Client: What is the target, and where is the site?

Consultant: It is RelE, an addiction module toxin from Candidatus Sungbacteria. The site spans helices, strands and loops, mixing aromatic and charged side chains.

Client: The target sequence is: MPARKIEWIEYSSKYTRSFRKLPRGIQEKAREREYIFMADAFDPRLKTHKLHGIFQGYWGYSVDNKYRVIFRFLNGSDALFFDIGLHPIYGGSE

The starting nanobody is: EVQLQASGGGFVQPGGSLRLSCAASGATGDVERMGWFRQAPGKEREFVSAIFAEGPSIHYYADSVKGRFTISRDNSKNTVYLQMNSLRAEDTATYYCAWQLYYSYRGGITYWGQGTQVTVSS

Predicted complex (target, then binder):
């Protein structure tokens, strides 16, 4: 499969609020993972996958073994980052 | 904050060219990306093009404008440009520039310009 390049990220207000509450080390890791995501949304390091249940239509990718970004693809090569946080909150919807 | 002023729009015949400019003022030191979006009446705003603020010139274009539009930057003037060639009626829209800064505490924050009108008509 060709790389799924992401050319622009829209940050929701929910994502921004959640990001501010993250430990500093996780904020730094999230930035590193954002660059990986933009180069290829399906890079294996991200473990990108569809979500289900209350998050039907959304996707998740890993920041580390605990934290995850919740996002959706927009029209074209954009993505909306909806939230970021601890994976137990989102794991039941996978 | 950051204030953005987009300019360079106008009326042009199909096949013509325009160059849009977007100048930034304020605290622009942490800018990561600059981009152009457009919105036609009755339609949702759509992505047109983006460029990274630093490093090698990495450019992105929507499929509908590839080969016709060129994004560029002049960091000494805090300005991003969109050269629009081979214009078509469907390119008619209000064009908005956006600058995205990354703050280590807050993450990415987008600032939007007011827009400049491009009208392509016979």
């Amino acid at each position: 499969m060709p790389a799924r390049k992401i050319e622009w990220i829209e940050y929701s207000s929910k994502y921004t609020r959640s990001f501010r509450k993250l430990p500093r080390g996780i904020q730094e890791k999230a930035r590193e993972r954002e660059y990986i995501f933009m180069a290829d949304a399906f890079d294996p390091r991200l473990k990108t996958h569809k979500l289900h249940g209350i998050f039907q239509g959304y996707w998740g990718y890993s920041v580390d073994n605990k934290y995850r970004v919740i996002f959706r693809f927009l029209n074209g090569s954009d993505a909306l980052f909806f939230d970021i946080g601890l994976h137990p909150i989102y794991g039941g919807s996978e | 904050e950051v204030q953005l002023q987009a300019s360079g729009g106008g009326f042009v015949q199909p096949g013509g060219s325009l160059r849009l400019s977007c100048a930034a003022s304020g605290a622009t030191g942490d800018v990561e990306r600059m981009g152009w979006f457009r919105q036609a009446p009755g339609k949702e705003r759509e992505f047109v093009s983006a460029i990274f603020a630093e490093g090698p010139s990495i450019h992105y274009y929507a499929d509908s404008v590839k080969g016709r539009f060129t994004i560029s930057r002049d960091n000494s003037k805090n300005t991003v440009y969109l050269q629009m060639n081979s214009l078509r009626a469907e390119d008619t829209a209000t064009y908005y520039c956006a600058w995205q800064l990354y703050y280590s505490y807050r993450g990415g924050i987008t600032y939007w310009g007011q827009g400049t009108q491009v009208t392509v008509s016979s």

Consultant: Numbering is sequential along each chain, with no antibody scheme. All structures and outcomes here are computed, not measured, and may be mistaken. The starting nanobody has no reliable pose, so its contacts are unknown.

Client: The first step is Q100→S with Y102→F, in the binder's CDR3. Does it bind better?

Consultant: No, it is predicted to bind worse. Both side chains lose hydrogen-bonding capacity, but with no settled pose, the cause is unclear.

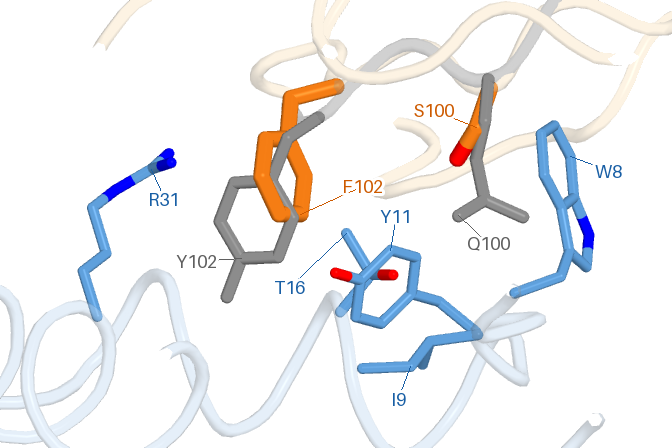
Q100→S and Y102→F near target W8, Y11 and R31, with the old binder overlaid on the new pose, old side chains gray, new ones orange and target residues blue. Dashes in these pictures mark polar contacts in a single prediction; some don't hold up in repeat predictions, and the text doesn't count them.

Client: Would you expect I109→R with T110→I, also in CDR3, to loosen the starting design's hold?

Consultant: Yes, the modelled hold loosens. The pose remains uncertain, so no contact explains it.

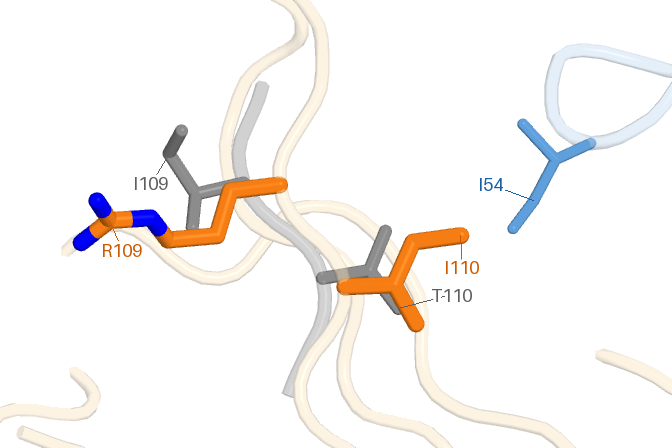
I109→R and T110→I near target I54, with the old binder overlaid on the new pose.

Client: What would R33→S in CDR1 and Y105→N in CDR3 do to binding?

Consultant: Probably weaken it, the predictions say. Two large side chains shrink, and there is still no dependable pose to interpret.

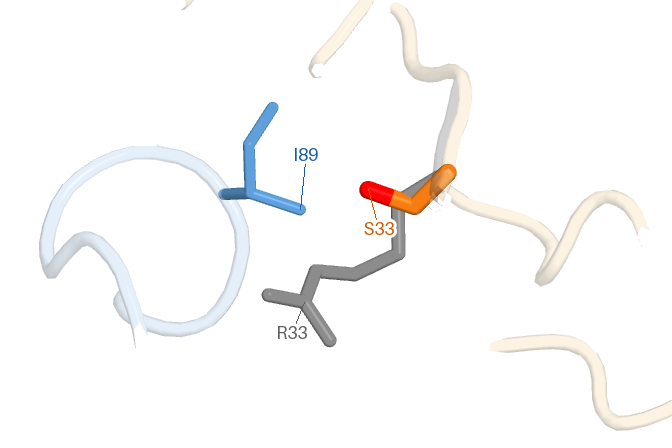
R33→S near target I89, with the old binder overlaid on the new pose.

Client: With S104→Y and G108→P in CDR3, is it a stronger binder than the start, or a weaker one?

Consultant: A much stronger one in prediction, and a defined pose appears. Binder Y104 lies against target R24. Binder P108 nestles against target Y11, Y15 and F19, and its backbone hydrogen-bonds to target T16. Proline may stiffen the loop while offering a nonpolar ring to those aromatics, though the two edits cannot be credited separately. This becomes the best design so far.

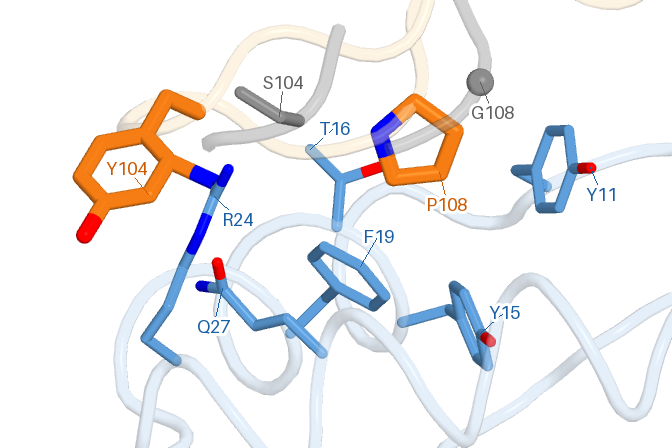
S104→Y and G108→P with target Y11, Y15, T16, F19 and R24.

Client: Next come Y102→F, Y105→D and R106→L. Binder Y102 rests on target F19, R31 and E34, hydrogen-bonding to E34. Binder Y105 grazes target R20, and binder R106 grazes target T16 and R20. Does binding improve?

Consultant: No, predicted binding falls sharply. Binder D105 forms a salt bridge with target R24 and binder L106 leans on target R20, but binder F102 keeps only target F19 and R31. The missing hydroxyl or arginine may outweigh the gains.

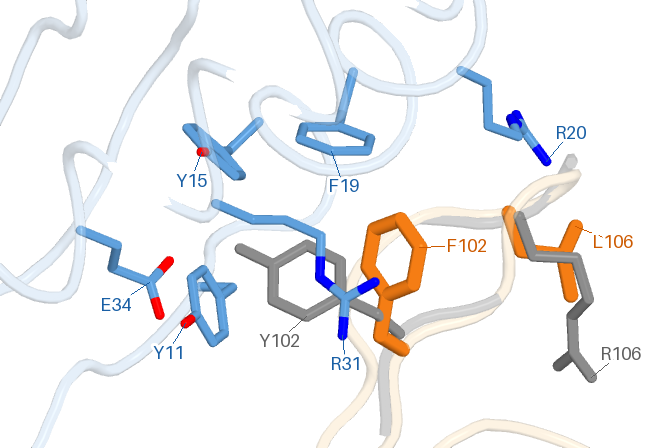
Y102→F and R106→L with target F19, R20, R31 and E34.

Client: Binder T110 only brushes target W8 and Y11. Would T110→I alone loosen the hold?

Consultant: Yes, it is expected to loosen. Binder I110 packs against both rings and binder R33 reaches target W8, but binder Q100 loses its hydrogen bond to the backbone of target I9. The extra bulk may displace that glutamine.

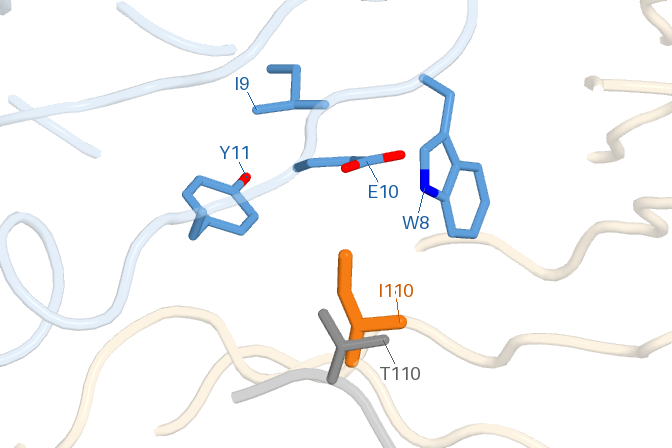
T110→I with target W8, I9, E10 and Y11.

Client: What would Y102→F and T110→I do together, given that tyrosine's bond to target E34 and that threonine's light contact with target W8 and Y11?

Consultant: Weaken predicted binding considerably. The changes seen with isoleucine recur, the bond to target E34 goes, and binder P108 loses its backbone bond to target T16. Since this is worse than T110→I alone, the tyrosine hydroxyl seems useful in this setting.

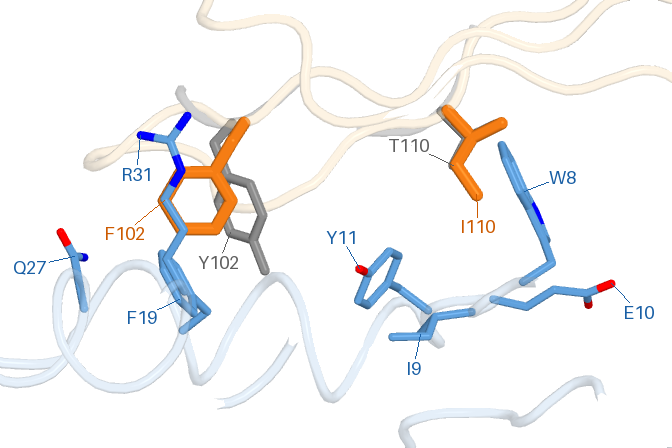
Y102→F and T110→I with target W8, Y11, F19 and R31.

Client: Take that same pair plus S57→D, at a CDR2 position with no lasting target contact. Stronger or weaker than the best design so far?

Consultant: Weaker in the model, though by less than the pair alone. The same hydrogen bonds disappear, and binder D57 also makes no lasting contact, so the contacts don't explain the milder loss.

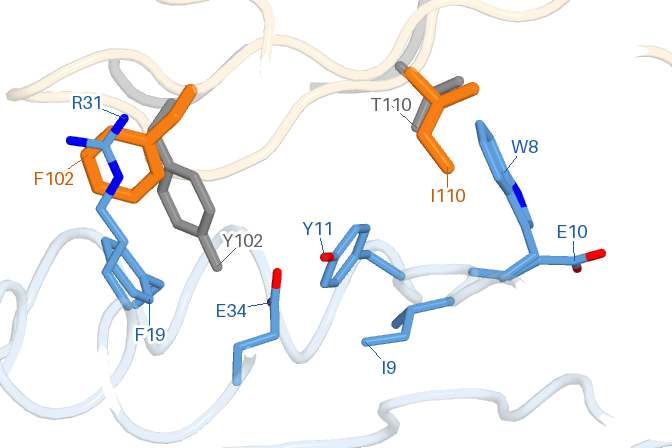
Y102→F and T110→I with target W8, Y11, F19, R31 and E34.

Client: Binder Q100 lies on target W8 and Y11 and bonds to the target's I9 backbone, while binder Y102 bonds to target E34. Do Q100→S and Y102→F help in this design?

Consultant: No, computed binding is far worse. Binder S100 retains only target W8, and both hydrogen bonds vanish. New contacts from binder R33 to target W8 and binder E44 to target N75 don't compensate. Serine is probably too short to replace glutamine here.

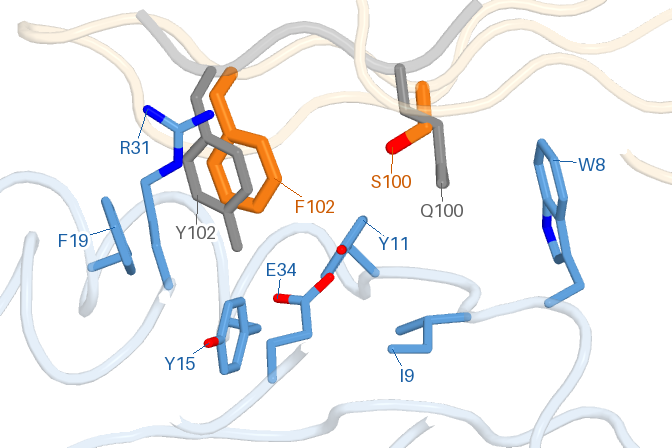
Q100→S and Y102→F with target W8, I9, Y11, F19 and E34.

Client: Would Y102→F, Y105→D and I109→R loosen the hold? Binder Y102 has its bond to target E34, binder Y105 skims target R20, and binder I109 skims target T16.

Consultant: No, the predicted hold tightens, and all three edits carry forward. Binder F102 stays on target F19 and R31, binder D105 skims target R20, and binder R109 has no stable contact. Binder Y104 spreads onto target Q27 and E28, binder P108 trades its bond to target T16 for packing, and binder E32 no longer sits near the like-charged target E34. The loop may be seated better overall. No single edit gets the credit, but the hydroxyl at binder position 102 is evidently dispensable here.

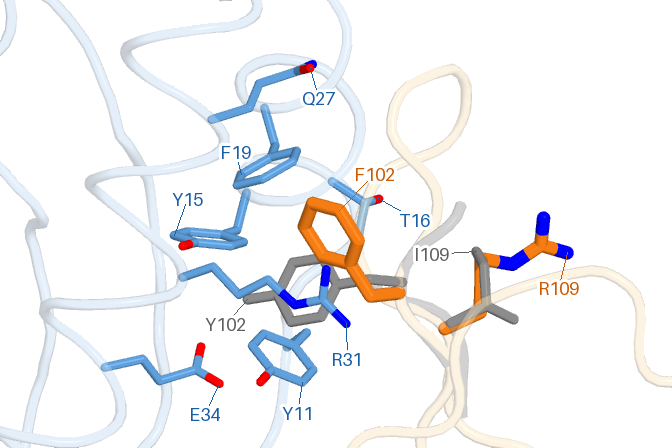
Y102→F and I109→R with target T16, F19, Q27, R31 and E34.

Client: Binder Y104 now covers target R24, Q27 and E28, with a backbone bond to Q27, and binder R106 lightly touches target T16 and R20. What would Y104→F and R106→Y do?

Consultant: Probably weaken binding greatly, by the predictions. Binder F104 keeps only target R24, while binder Y106 rests on target R20. Packing is also lost between binder F47 and target W8, and between binder P108 and target T16. The hydroxyl may help seat ring 104 on this polar stretch, though the other edit could be responsible.

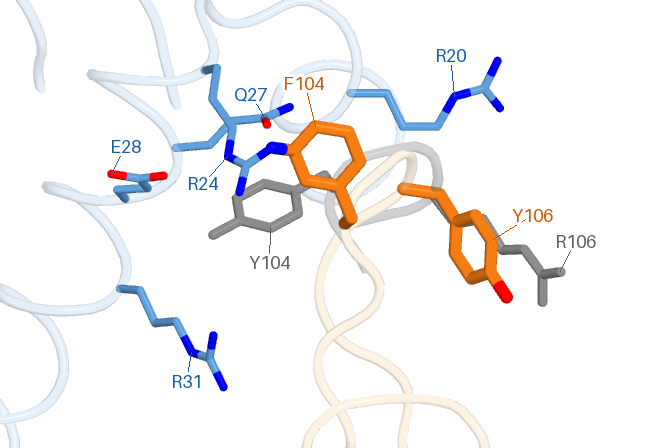
Y104→F and R106→Y with target R20, R24, Q27 and E28.

Client: Consider F52→M, Q100→I and T110→G. Binder F52, in CDR2, sits on target Y35 and M38; binder Q100 meets target W8 and the I9 backbone; binder T110 brushes target W8 and Y11. Stronger or weaker?

Consultant: Far weaker in prediction, with no reliable pose left. Isoleucine cannot make glutamine's side-chain hydrogen bond, but the lost aromatic ring or the more flexible glycine could matter too.

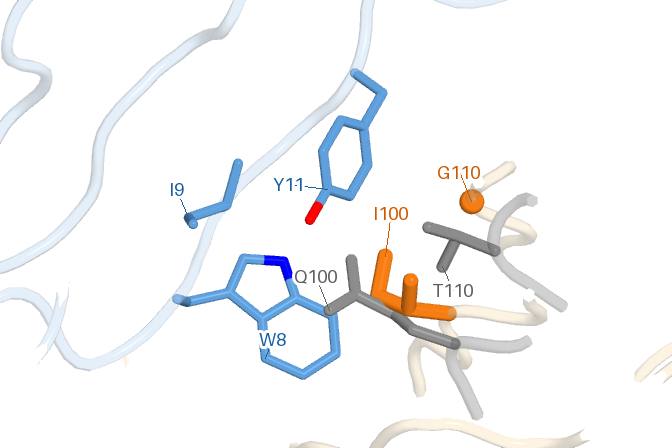
Q100→I and T110→G with target W8, I9 and Y11.

Client: Binder G107 grazes target F19 and R20, and binder T110 grazes target W8 and Y11. Do G107→S and T110→D improve binding?

Consultant: No, expected binding drops steeply and the pose becomes uncertain. Serine may crowd the loop, and aspartate would put a charge near aromatic rings and target E10.

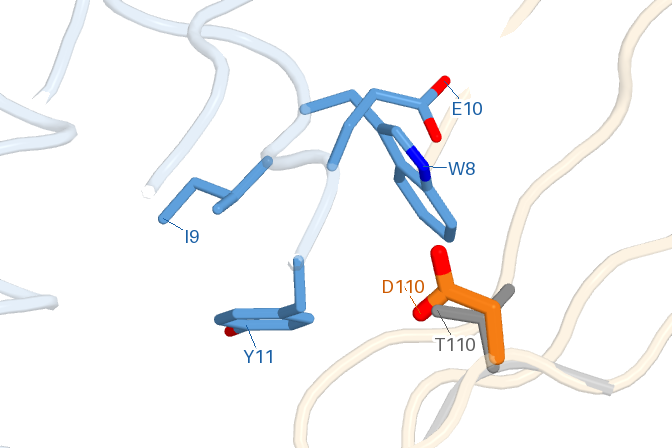
T110→D near target W8, E10 and Y11, with the variant overlaid on the earlier design's pose.

Client: Would G107→R alone, at that glycine beside target F19 and R20, loosen the hold?

Consultant: Yes, severely in the model, and again no pose is dependable. Taken with the serine variant, this suggests the position lacks room for a side chain or needs glycine's backbone freedom.

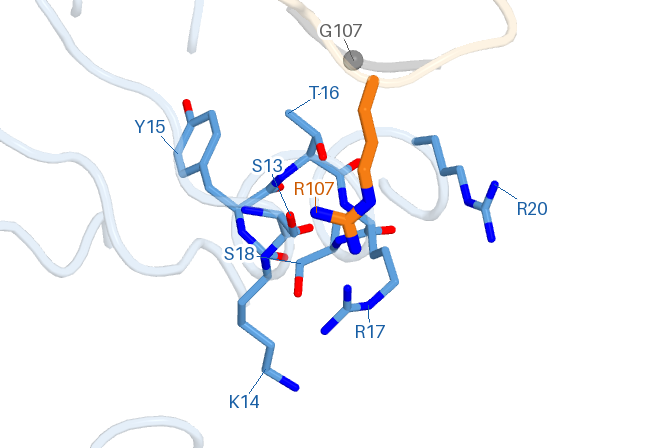
G107→R near target T16, R17 and R20, with the variant overlaid on the earlier design's pose.

Client: Binder Y103, in CDR3, makes only glancing contact with target F19. What would Y103→S do?

Consultant: Probably strengthen predicted binding, so it joins the best design so far. Binder S103 has no steady contact, but binder Y104 gains target F19 and binder E44 bonds to target N75. Removing the bulky ring may let its neighbor settle. There are costs in CDR1: binder D30, E32 and R33 lose contacts with target R31, Y35 and M38 respectively, and binder R33 nears the like-charged target R31.

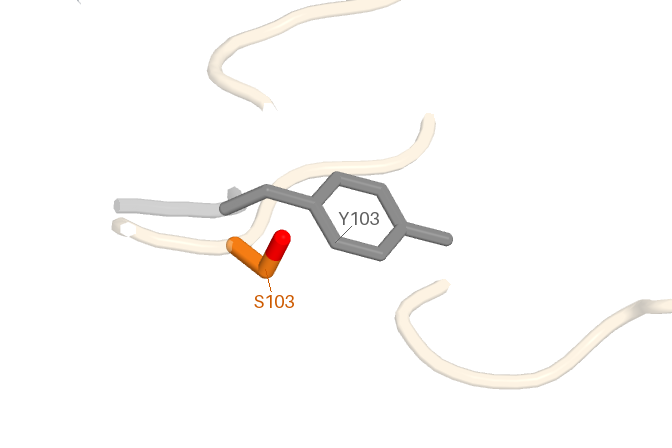
Y103→S, with no target residue close enough to be drawn.

Client: Binder Y104 now spans target F19, R24, Q27, E28 and R31, and binder T110 still brushes target W8 and Y11. With Y104→G and T110→G, is the binder stronger or weaker?

Consultant: Much weaker, as computed. Binder G104 keeps only the backbone bond to target Q27, binder G110 loses contact, and binder R106 loses a backbone bond to target R20. CDR1 regains target Y35 and M38, but that probably cannot replace the tyrosine's broad packing.

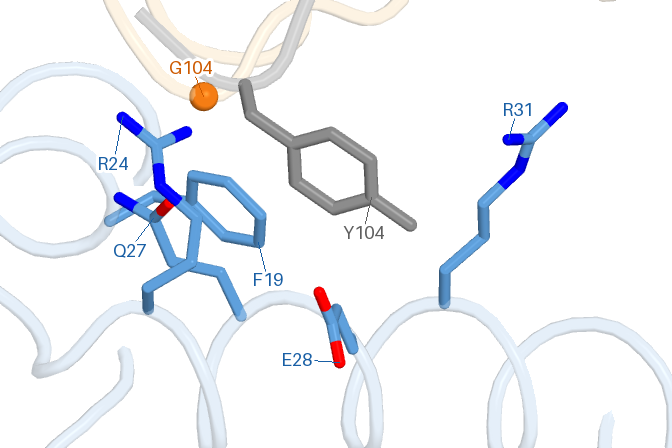
Y104→G with target F19, R24, Q27, E28 and R31.

Client: Do A50→I, Y104→R and R106→L improve binding? Binder A50, in CDR2, sits against target W8, binder Y104 has that broad footprint, and binder R106 makes a backbone bond to target R20 despite their like charges.

Consultant: No, predicted binding is far worse. Binder I50 still meets target W8, but binder F47 no longer does. Binder R104 keeps only target R24, where the charges likely repel, and binder L106 hardly reaches target T16 and R20. Some CDR1 and CDR2 contacts return, probably too little to offset these losses.

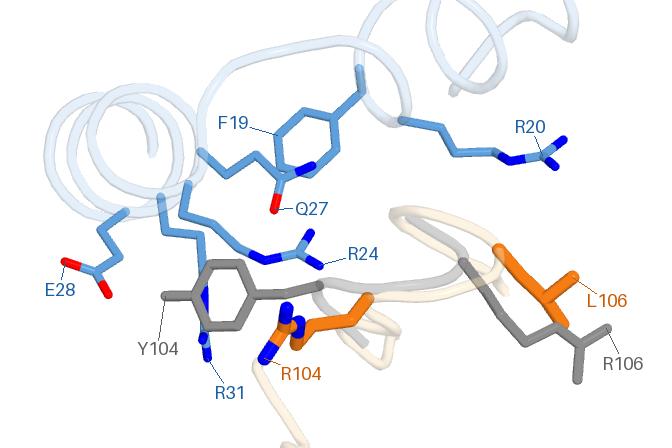
Y104→R and R106→L with target F19, R20, R24, Q27 and R31.

Client: Which design is best overall?

Consultant: The one carrying Y102→F, Y103→S, S104→Y, Y105→D, G108→P and I109→R. It has a confident modelled interface and is predicted to bind far better than the start.

Its sequence is: EVQLQASGGGFVQPGGSLRLSCAASGATGDVERMGWFRQAPGKEREFVSAIFAEGPSIHYYADSVKGRFTISRDNSKNTVYLQMNSLRAEDTATYYCAWQLFSYDRGPRTYWGQGTQVTVSS

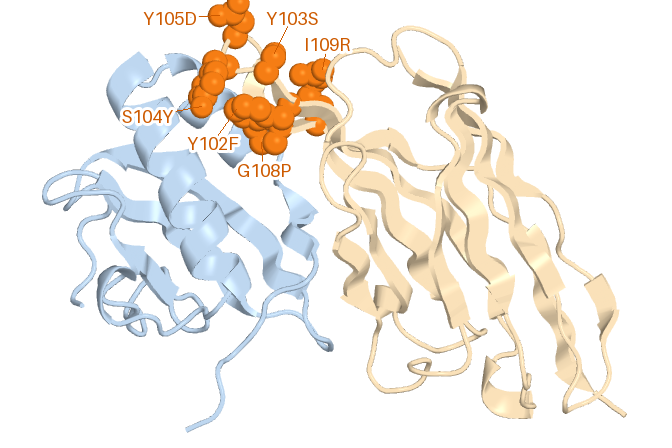
The final complex, with the target pale blue, the binder pale orange and side chains that differ from the start as orange spheres.

Client: So what does this target want from a binder?

Consultant: The predictions favor rings against its helical face: binder P108 on target Y11, Y15 and F19, binder F102 on target F19 and R31, and binder Y104 reaching from target F19 to R31. At the strand, they favor binder Q100 bonding to the target's I9 backbone, with binder F37, F47, A50 and A98 around target W8. Complementary charges complete the modelled interface: binder E32, R33, R45 and D105 pair with target R31, E34, E10 and R24 respectively.

They also favor a small serine at binder position 103, glycine at 107 and threonine at 110. They argue against replacing binder Q100, Y104 or R106, although those replacements always came with other edits. Above all, avoid a large side chain at binder position 107, and extra bulk at 110, where added packing comes with a lost hydrogen bond.